# Minibinder against the ApaG domain

## Target and site

The target is an ApaG domain from Bacteria; the sequence shown may be one domain of a longer protein. The binder is an 83-residue minibinder. Everything here, structures and outcomes alike, was computed, not measured: the verdicts are in silico predictions that rest on how a model judged each interface.

Target sequence: MTRKTEGVFNLNVTIIAIILILSRKKKLDRDSTPGLSVEIVKLEQIPDERVAPGYSCGFAYTIKVENNSATAVKLESRKWMIKHSDGNIETVEGDGVVGQQPVLKPGDSYTYTSYCLLYGERCSMWGFYFGKDDDENPALWRIPRFDMACGE

The site has three parts. The first is a helix with a greasy face (Ile15, Ile18, Ile21, Leu22) that ends in the basic residues Arg24 and Lys25. The second is the loop from Lys27 to Thr33. The third is a sheet surface with Trp126, Phe128, Phe130 and Leu140, bordered by Lys79, Arg142 and the loop from Gly131 to Ala139.

Starting design: MVSIDELIDNDLETDGPVISSVNPIPVETESGKIIDVYLFFAKSKGKIYLLIHSEEGKSVSFEIDKEEYKEVKEVLKKNGYLE

In silico complex, binder last:
Amino acid sequence: MTRKTEGVFNLNVTIIAIILILSRKKKLDRDSTPGLSVEIVKLEQIPDERVAPGYSCGFAYTIKVENNSATAVKLESRKWMIKHSDGNIETVEGDGVVGQQPVLKPGDSYTYTSYCLLYGERCSMWGFYFGKDDDENPALWRIPRFDMACGE
Amino acid sequence: MVSIDELIDNDLETDGPVISSVNPIPVETESGKIIDVYLFFAKSKGKIYLLIHSEEGKSVSFEIDKEEYKEVKEVLKKNGYLE
């Protein structure tokens, strides 16, 4: 999408309409991101011999999640966005994080490795973890974007 | 395969939060940069929530009622952000 040349931005009419709906009743908003840090600590291309037919390459990624807040949180599900070379965005979602729903007390960390297969030369991944805070309110945490490119 | 619509419409519960996502909504910032705003509906313990995340901001949630859920959905569908 071509950037606009003006320095003044236009508000999105859809967002404005949603805000108006929400403002008709007194609402208490909450921070839905308790102090949980999400870091990609390792990216490695897997050997070509282990890549399924039809894919260009694959990567193993290792993520560390650390609870830096004063309250416990529970990770319950995730959603990944995967943008491939052709611009297609694939989504992957479901319960659990590598088959687990860990509770992270203050100071706890959870580290895991998973993988992504690329059918073009490059892709980007980002996403969200979902779960709940200590009061059972739904929470979300951003998984920061990282990029992968098939090597030689 | 129980959709959040089915849970809300029929007042059903599950063991944990059920979250449904919306196509990202592009918003232009003061600097002219275009960022995505992500919206999620969640149902947990008899309550419905709208969760909002901006790429450059914190994430917030609002407890909404069934009427608000339907109105927000209609706005999103009308504007092409929900199927």

In the starting design, binder strand 3 set Tyr38 and Phe40 against the target's aromatic patch, strand 5 ran along the Lys27 to Thr33 loop, and helix 2 lay on the target helix, with Glu68 and Glu71 paired to Lys27 and Arg24.

## S44L and F62Y

Together these swaps were predicted to be very harmful, so the starting design stayed the running best. Ser44, on strand 3, had made only slight contact with target Glu136. Phe62, on strand 5, had packed against Leu22, Lys27 and Asp29. The model found no placement it trusted for the variant, so its new contacts cannot be read and the result stays unexplained.

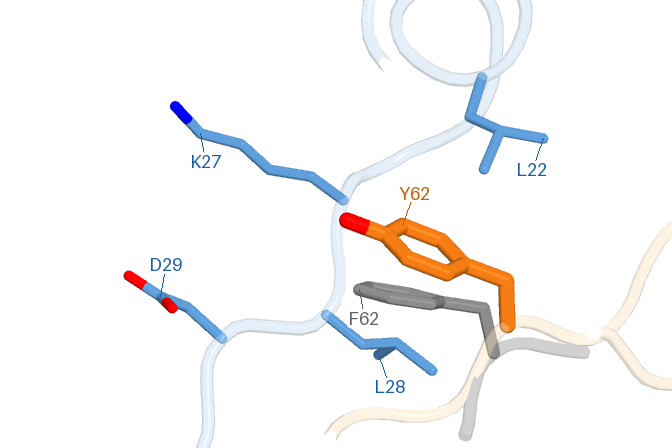
Close-up of F62Y, with the old side chain in gray, the new one in orange, and target residues Leu22, Lys27, Leu28 and Asp29 in blue. Here and below, any dashes link polar atoms that lie close in one sampled model; the text follows the consensus of the predictions, so the two can differ.

## P17L

This single swap came out ahead in the prediction and became the running best. Pro17, in a binder loop, had packed only on target Glu76. Leu17 packed on Gly131 and Pro138 instead, while its backbone hydrogen-bonded to Glu76. The likely reason is that leucine offers a longer, more flexible greasy side chain. Contacts elsewhere moved too: Ser44 gained a hydrogen bond to Lys132, while Ala42 lost its packing on Pro138.

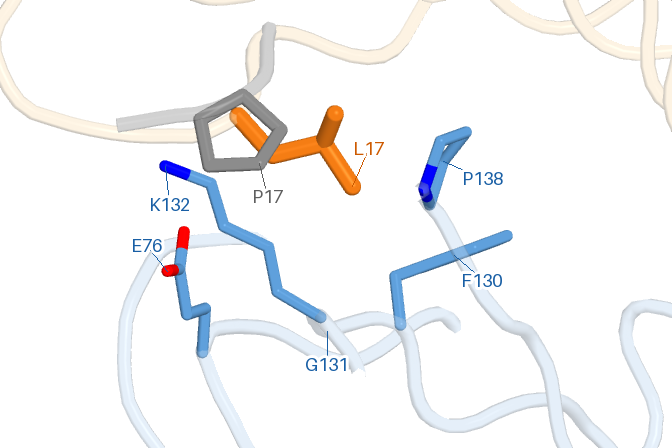
Close-up of P17L beside target residues Glu76, Phe130, Gly131, Lys132 and Pro138.

## S44L and F62Y, revisited

Made now on the Leu17 background, the same pair was predicted to be helpful and was carried forward. Leu44 gave up the serine's hydrogen bond to target Lys132 but packed on Lys132, Glu136 and Asn137. Tyr62 kept the phenylalanine's packing on Leu22 and Asp29 and lost a contact with Met1. The broader packing at 44 may have helped, but the two swaps were never separated. Residue 17 was the only difference from the first attempt, though the contacts do not show why it mattered.

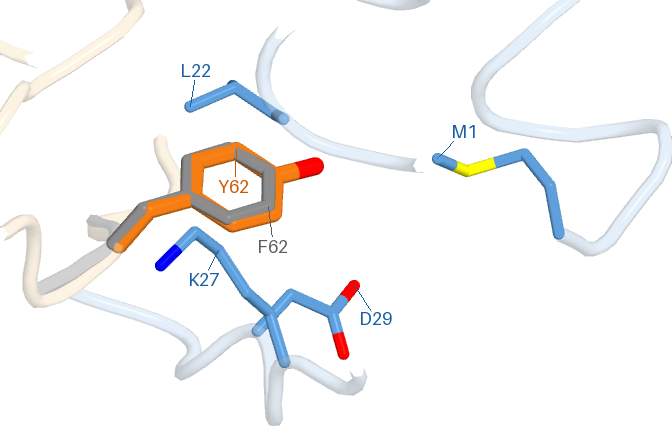
Close-up of F62Y beside target residues Met1, Leu22, Lys27 and Asp29.

## L17K, E55I and N79I

This variant fell far behind in the prediction, and the running best was kept. Leu17 had packed on target Phe130, Gly131 and Pro138. Glu55, in a loop, had only grazed Arg142, and Asn79, on helix 2, had packed on Thr14. No trustworthy placement emerged. A charged lysine is probably a poor replacement for a greasy side chain beside Phe130 and Pro138, but any of the three swaps could be to blame.

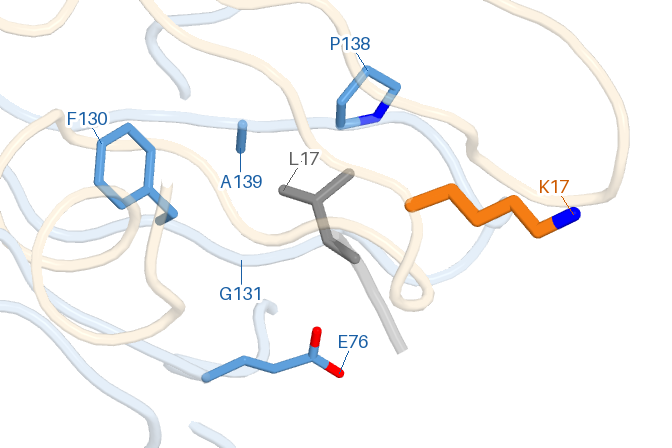
Close-up of L17K, laid onto the earlier design's pose, beside target residues Glu76, Phe130, Gly131, Pro138 and Ala139.

## L51Y and Y81Q

The pair was predicted to be strongly harmful and was dropped. Leu51, on strand 4, had packed on target Pro138 and Leu140. Tyr51 kept both contacts, added Ser32, and hydrogen-bonded through its side chain to the backbone of Pro138. Meanwhile Gln81 hardly met Thr14, where Tyr81 had packed, and Ser59 lost its backbone pairing with Ser32 and its packing on Leu140. Tyrosine's extra bulk at 51 may have disturbed the neighboring contacts, though the swap at 81 could also have contributed.

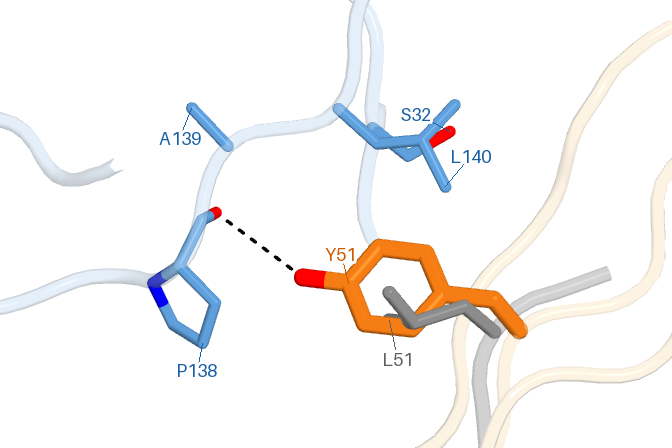
Close-up of L51Y beside target residues Ser32, Pro138, Ala139 and Leu140.

## L39S

On its own, this swap was predicted to be harmless, with no real change, and the running best stayed as it was. Leu39, on strand 3, had only brushed target Ile15 and Ile18, and Ser39 held no steady contact at all. With so little contact to lose, a neutral result is unsurprising. Nearby, Val60 and Tyr62 picked up packing on Asp29 and Leu28, while Ser59 lost a hydrogen bond to Thr33.

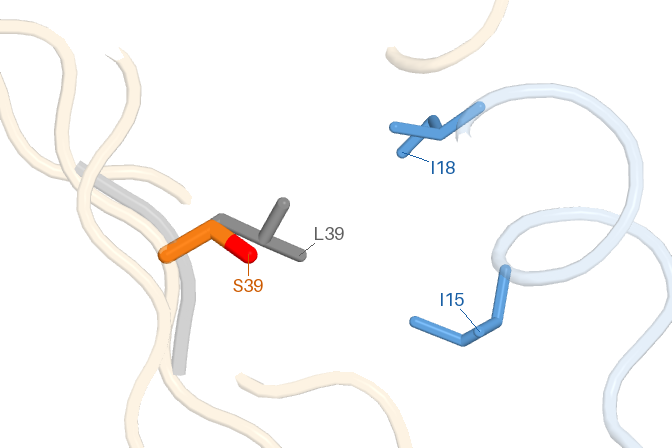
Close-up of L39S beside target residues Ile15 and Ile18.

## L44Y, E68V and Y81V

These three swaps put the variant far behind in the prediction, and it was not adopted. Tyr44 still packed on target Lys132 and gained a hydrogen bond to Glu136, but lost Asn137. On helix 2, Glu68 had formed a salt bridge with Lys27; Val68 only skimmed Ile21 and Leu22. Val81 left Thr14 for a faint touch on Leu11. Asp15 also lost its backbone hydrogen bond to Lys132. Losing the opposite charge facing Lys27 is a plausible cause, but not an isolated one.

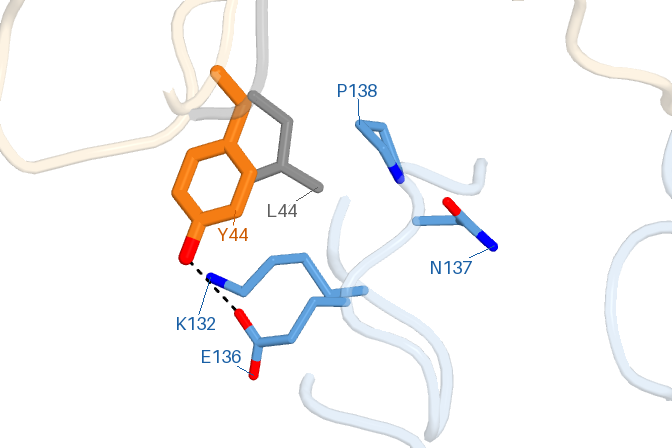
Close-up of L44Y beside target residues Lys132, Glu136, Asn137 and Pro138.

## L51R, E63P and Y81D

A large loss was predicted here, and the running best held. Leu51 had packed on target Pro138 and Leu140, the backbone of Glu63 had hydrogen-bonded to Lys27, and Tyr81 had packed on Thr14. The model could not place the variant with confidence. Proline fits poorly within a strand, so E63P may have upset strand 5, but the other two swaps cannot be cleared.

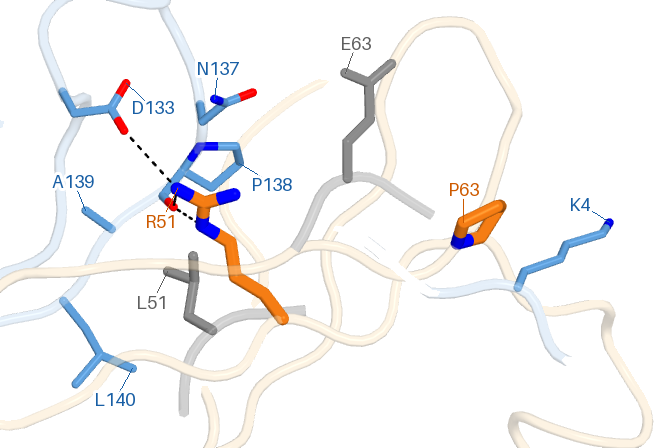
Close-up of L51R and E63P beside target residues Lys4, Asp133, Asn137, Pro138, Ala139 and Leu140.

## I19L, I35M and E68V

This combination came out behind in the prediction, by a clear but not extreme margin, and was set aside. Leu19 packed on target Phe130 just as Ile19 had, and residue 35 touched nothing steadily before or after. Val68 packed on Lys25 but lost the salt bridge with Lys27, and Asp65 lost its own salt bridge with Lys25. The weaker charge pairing probably counted against the variant, and the contacts point more to 68 than to 19 or 35.

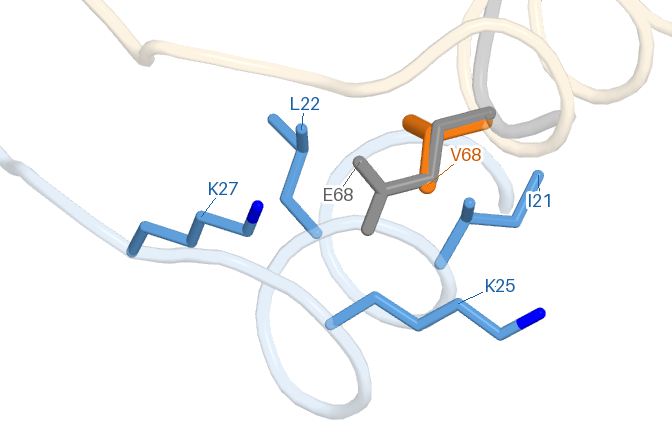
Close-up of E68V beside target residues Ile21, Leu22, Lys25 and Lys27.

## L51K and Y62R

Both swaps brought in positive charge, and the pair was predicted to be very harmful; the running best was retained. Leu51 had packed on target Pro138 and Leu140, and Tyr62 on Leu22 and Asp29. No dependable placement was found. One likely problem is repulsion, since Lys25 and Lys27 already make the target basic near residue 62. The trial does not show which swap did more damage.

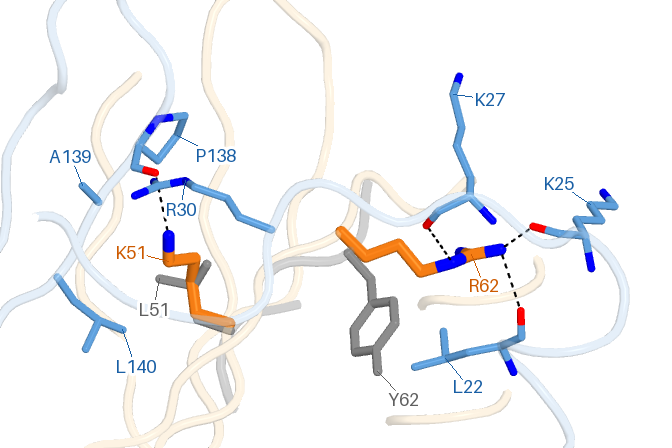
Close-up of Y62R and L51K beside target residues Leu22, Lys25, Lys27, Arg30, Pro138, Ala139 and Leu140.

## L17Y, I19V and F40R

The variant dropped far behind in the prediction and went no further. Tyr17 barely met target Glu76, and Val19 lost the isoleucine's packing on Phe130. Arg40 formed a salt bridge with Glu93 and stayed on Phe130, but gave up Phe128 and Leu140. Asp15 and Ser21 also lost their hydrogen bonds to Lys132 and Lys79. The new salt bridge probably could not repay so much lost greasy packing, spread here over three positions.

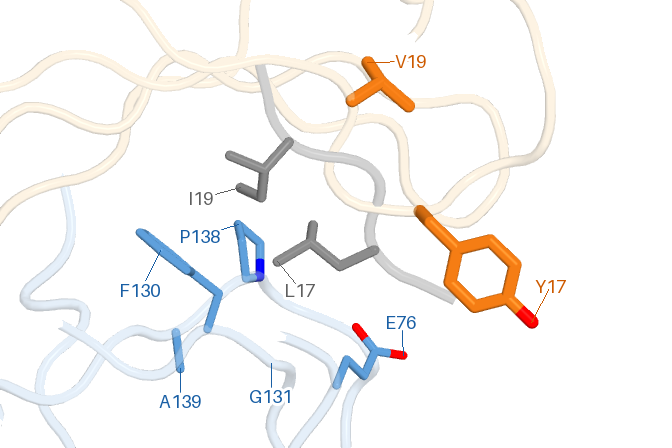
Close-up of L17Y and I19V beside target residues Glu76, Phe130, Gly131, Pro138 and Ala139.

## E55Q

Tested alone, this swap was predicted to make no meaningful difference, and the running best did not change. Glu55 had paired with target Arg142 in the starting design, but by now it only grazed that residue, and Gln55 held no steady contact. Removing a charge that was doing little probably cost little. Tyr62 gained packing on Leu28, and Leu51 lost its packing on Leu140.

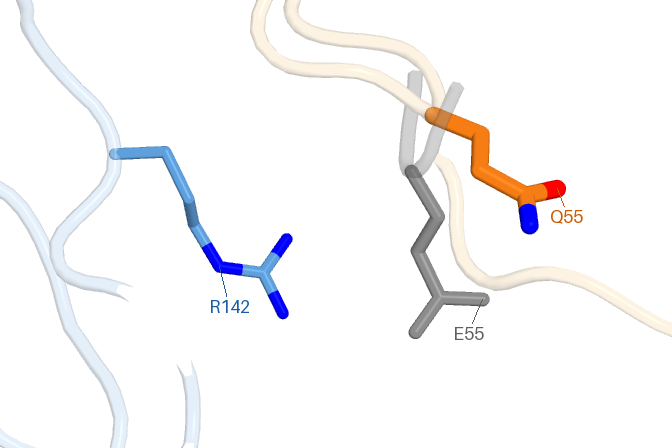
Close-up of E55Q beside target residue Arg142.

## I25L and E68L

Together these were predicted to be severely harmful, and the running best stood. Leu25, on strand 2, kept the isoleucine's packing on target Ile15 and added Thr14. Leu68 packed on Ile21, Leu22 and Lys25 but lost the glutamate's salt bridge with Lys27. Asp15 and Glu63 lost backbone hydrogen bonds to Lys132 and Lys27. More greasy contact at 68 apparently did not make up for the missing charge, though I25L may share the blame.

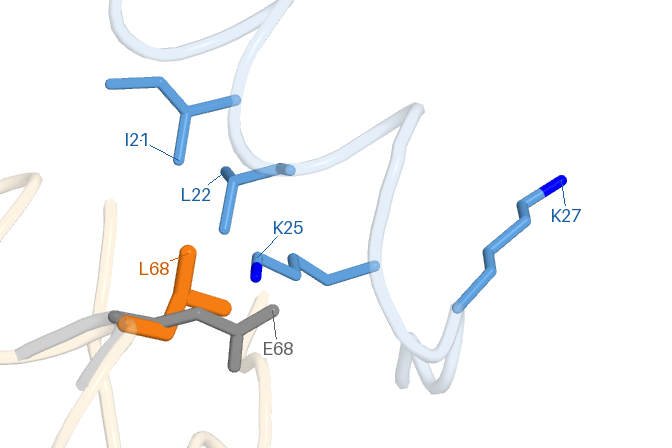
Close-up of E68L beside target residues Ile21, Leu22, Lys25 and Lys27.

## Y38M and D65E

The prediction put this variant far behind, and it was discarded. Tyr38 had hydrogen-bonded to target Trp126 and packed on Phe128. Met38 packed on Met81, Trp126 and Phe128, without the hydrogen bond. Glu65 kept aspartate's charge but barely reached Lys25, so that salt bridge went too. The whole binder also shifted on the target, and Ser59 lost its backbone pairing with Ser32. Methionine's lack of a hydrogen-bonding group may have mattered, but the shift blurs any single cause.

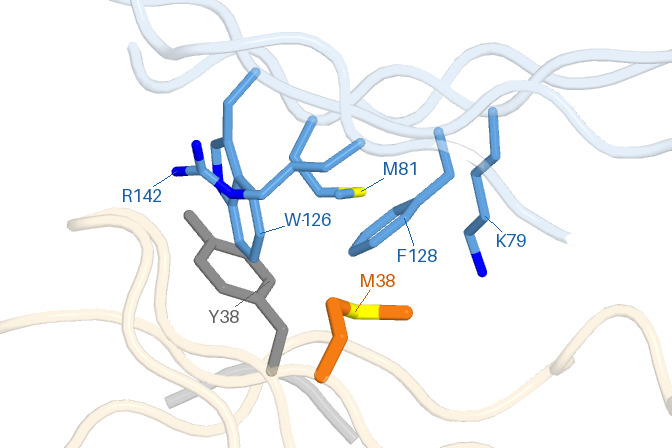
Close-up of Y38M beside target residues Lys79, Met81, Trp126, Phe128 and Arg142.

## V2K, L17I and L39Q

This trio came out ahead in the prediction and became the new running best. Residue 2 touched nothing steadily before or after, and residue 39 only brushed target Ile15 and Ile18 either way. Ile17 kept the backbone hydrogen bond to Glu76 and the packing on Phe130, Gly131 and Pro138, and added packing on Glu76. That slightly fuller contact may have helped, but the three swaps were never tested apart.

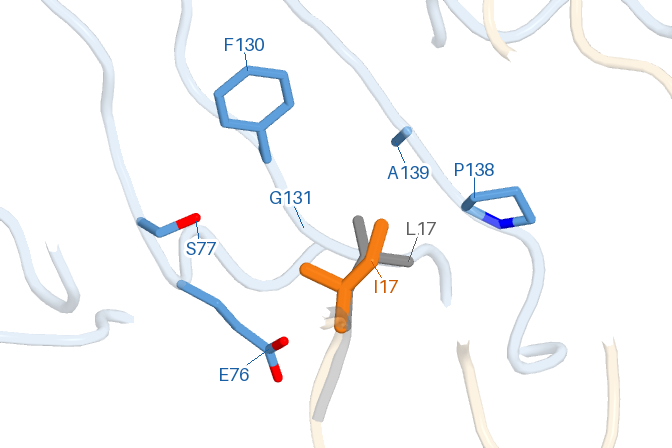
Close-up of L17I beside target residues Glu76, Ser77, Phe130, Gly131, Pro138 and Ala139.

## G16K and Y38Q

This pair came out plainly behind in the prediction, leaving the running best in place. Lys16 found new contacts, packing on target Glu76 and hydrogen-bonding to Gln101. Gln38 still packed on Phe128 but lost the tyrosine's hydrogen bond to Trp126, and His53 lost both its contacts with Arg142. Glutamine has no aromatic ring to offer the patch, which may explain part of the loss.

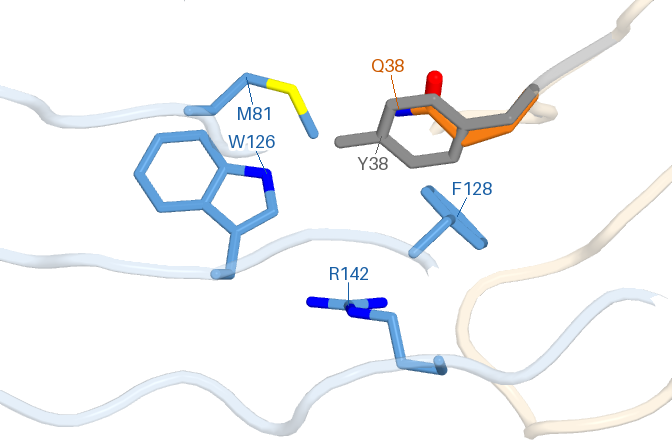
Close-up of Y38Q beside target residues Met81, Trp126, Phe128 and Arg142.

## E30F and F40A

A large loss was predicted for these two swaps, and neither was kept. Phe30, in a loop, gained packing on target Gly7 and Asn10, where Glu30 had touched nothing. Phe40 had packed on Phe128, Phe130 and Leu140; Ala40 hardly reached Phe130. Ile17 also lost Phe130, and Tyr38 lost its hydrogen bond to Trp126. Alanine is probably too small to fill the space phenylalanine had occupied, although E30F was not ruled out.

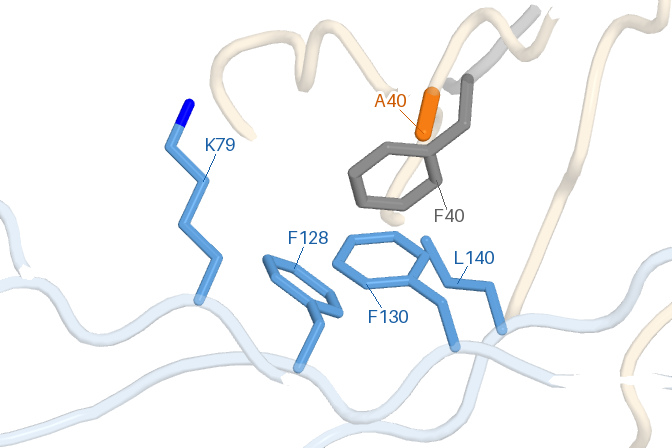
Close-up of F40A beside target residues Lys79, Phe128, Phe130 and Leu140.

## Y49F

This lone swap was predicted to be harmless but no improvement, so the running best was unchanged. Tyr49 and Phe49, on strand 4, both packed on target Pro138. The hydroxyl had made no recorded contact, so removing it probably mattered little. Leu44 lost its own packing on Pro138.

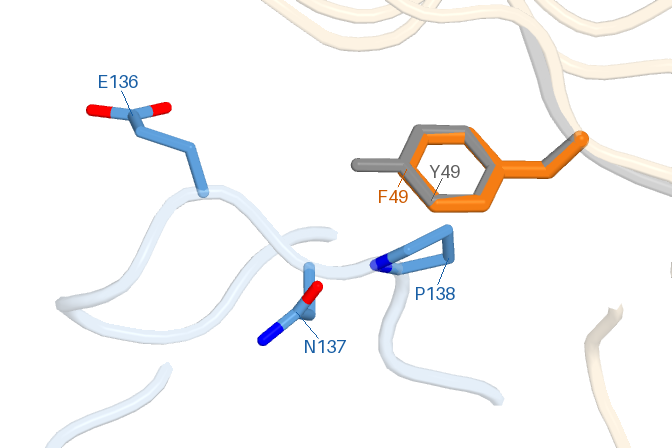
Close-up of Y49F beside target residues Glu136, Asn137 and Pro138.

## Final design

The overall best was the variant that added V2K, L17I and L39Q. It differs from the starting design at five positions (V2K, P17I, L39Q, S44L and F62Y) and was predicted to bind far better, with a confidently modelled interface.

Final design: MKSIDELIDNDLETDGIVISSVNPIPVETESGKIIDVYQFFAKLKGKIYLLIHSEEGKSVSYEIDKEEYKEVKEVLKKNGYLE

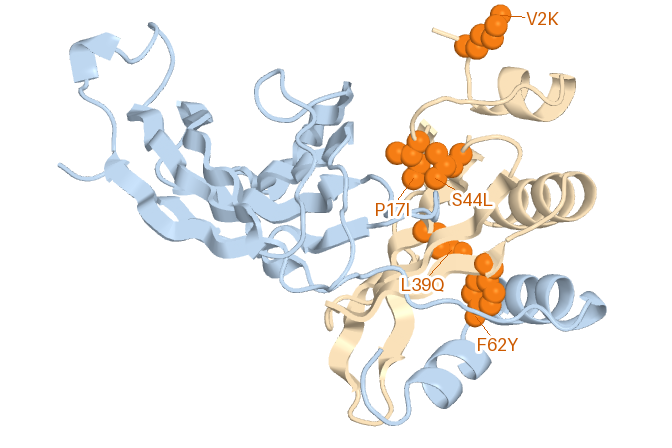
The whole final complex, with the target in pale blue, the binder in pale orange, and the side chains that differ from the start as orange spheres.

## What this target wants from a binder

At the sheet surface, the predictions favor greasy and aromatic side chains. Position 17 did best with a branched aliphatic residue, leucine and then isoleucine, against target Phe130 and Pro138; lysine and tyrosine appeared only in losing combinations. Phe40 and Tyr38 cover the aromatic patch, and every variant that changed either fell behind. Leu51 belongs in the same group: tyrosine, arginine and lysine all lost there. Each of those losses involved other swaps too, so the case is consistent but not proven.

Along the target helix and the loop after it, the predictions favor negative charge facing the basic residues. Every variant that replaced Glu68 with valine or leucine lost, always in company, and Asp65 and Glu71 make similar pairings with Lys25 and Arg24. At 62, an aromatic residue looks suitable and arginine doubtful. Leu44 suits the loop around Glu136, but it arrived together with F62Y, and that pair won only once Pro17 was gone.

The backbone contacts deserve care as well. Whenever Asp15 was seen to lose its hydrogen bond to Lys132, the variant fell far behind, though this may be a symptom more than a cause. Positions 39, 49 and 55 tolerated the single swaps tried there, so they look like places to adjust other properties. The main things to avoid are charge in the greasy patch, small residues in place of large aromatic ones, and greasy residues where an acid faces a lysine.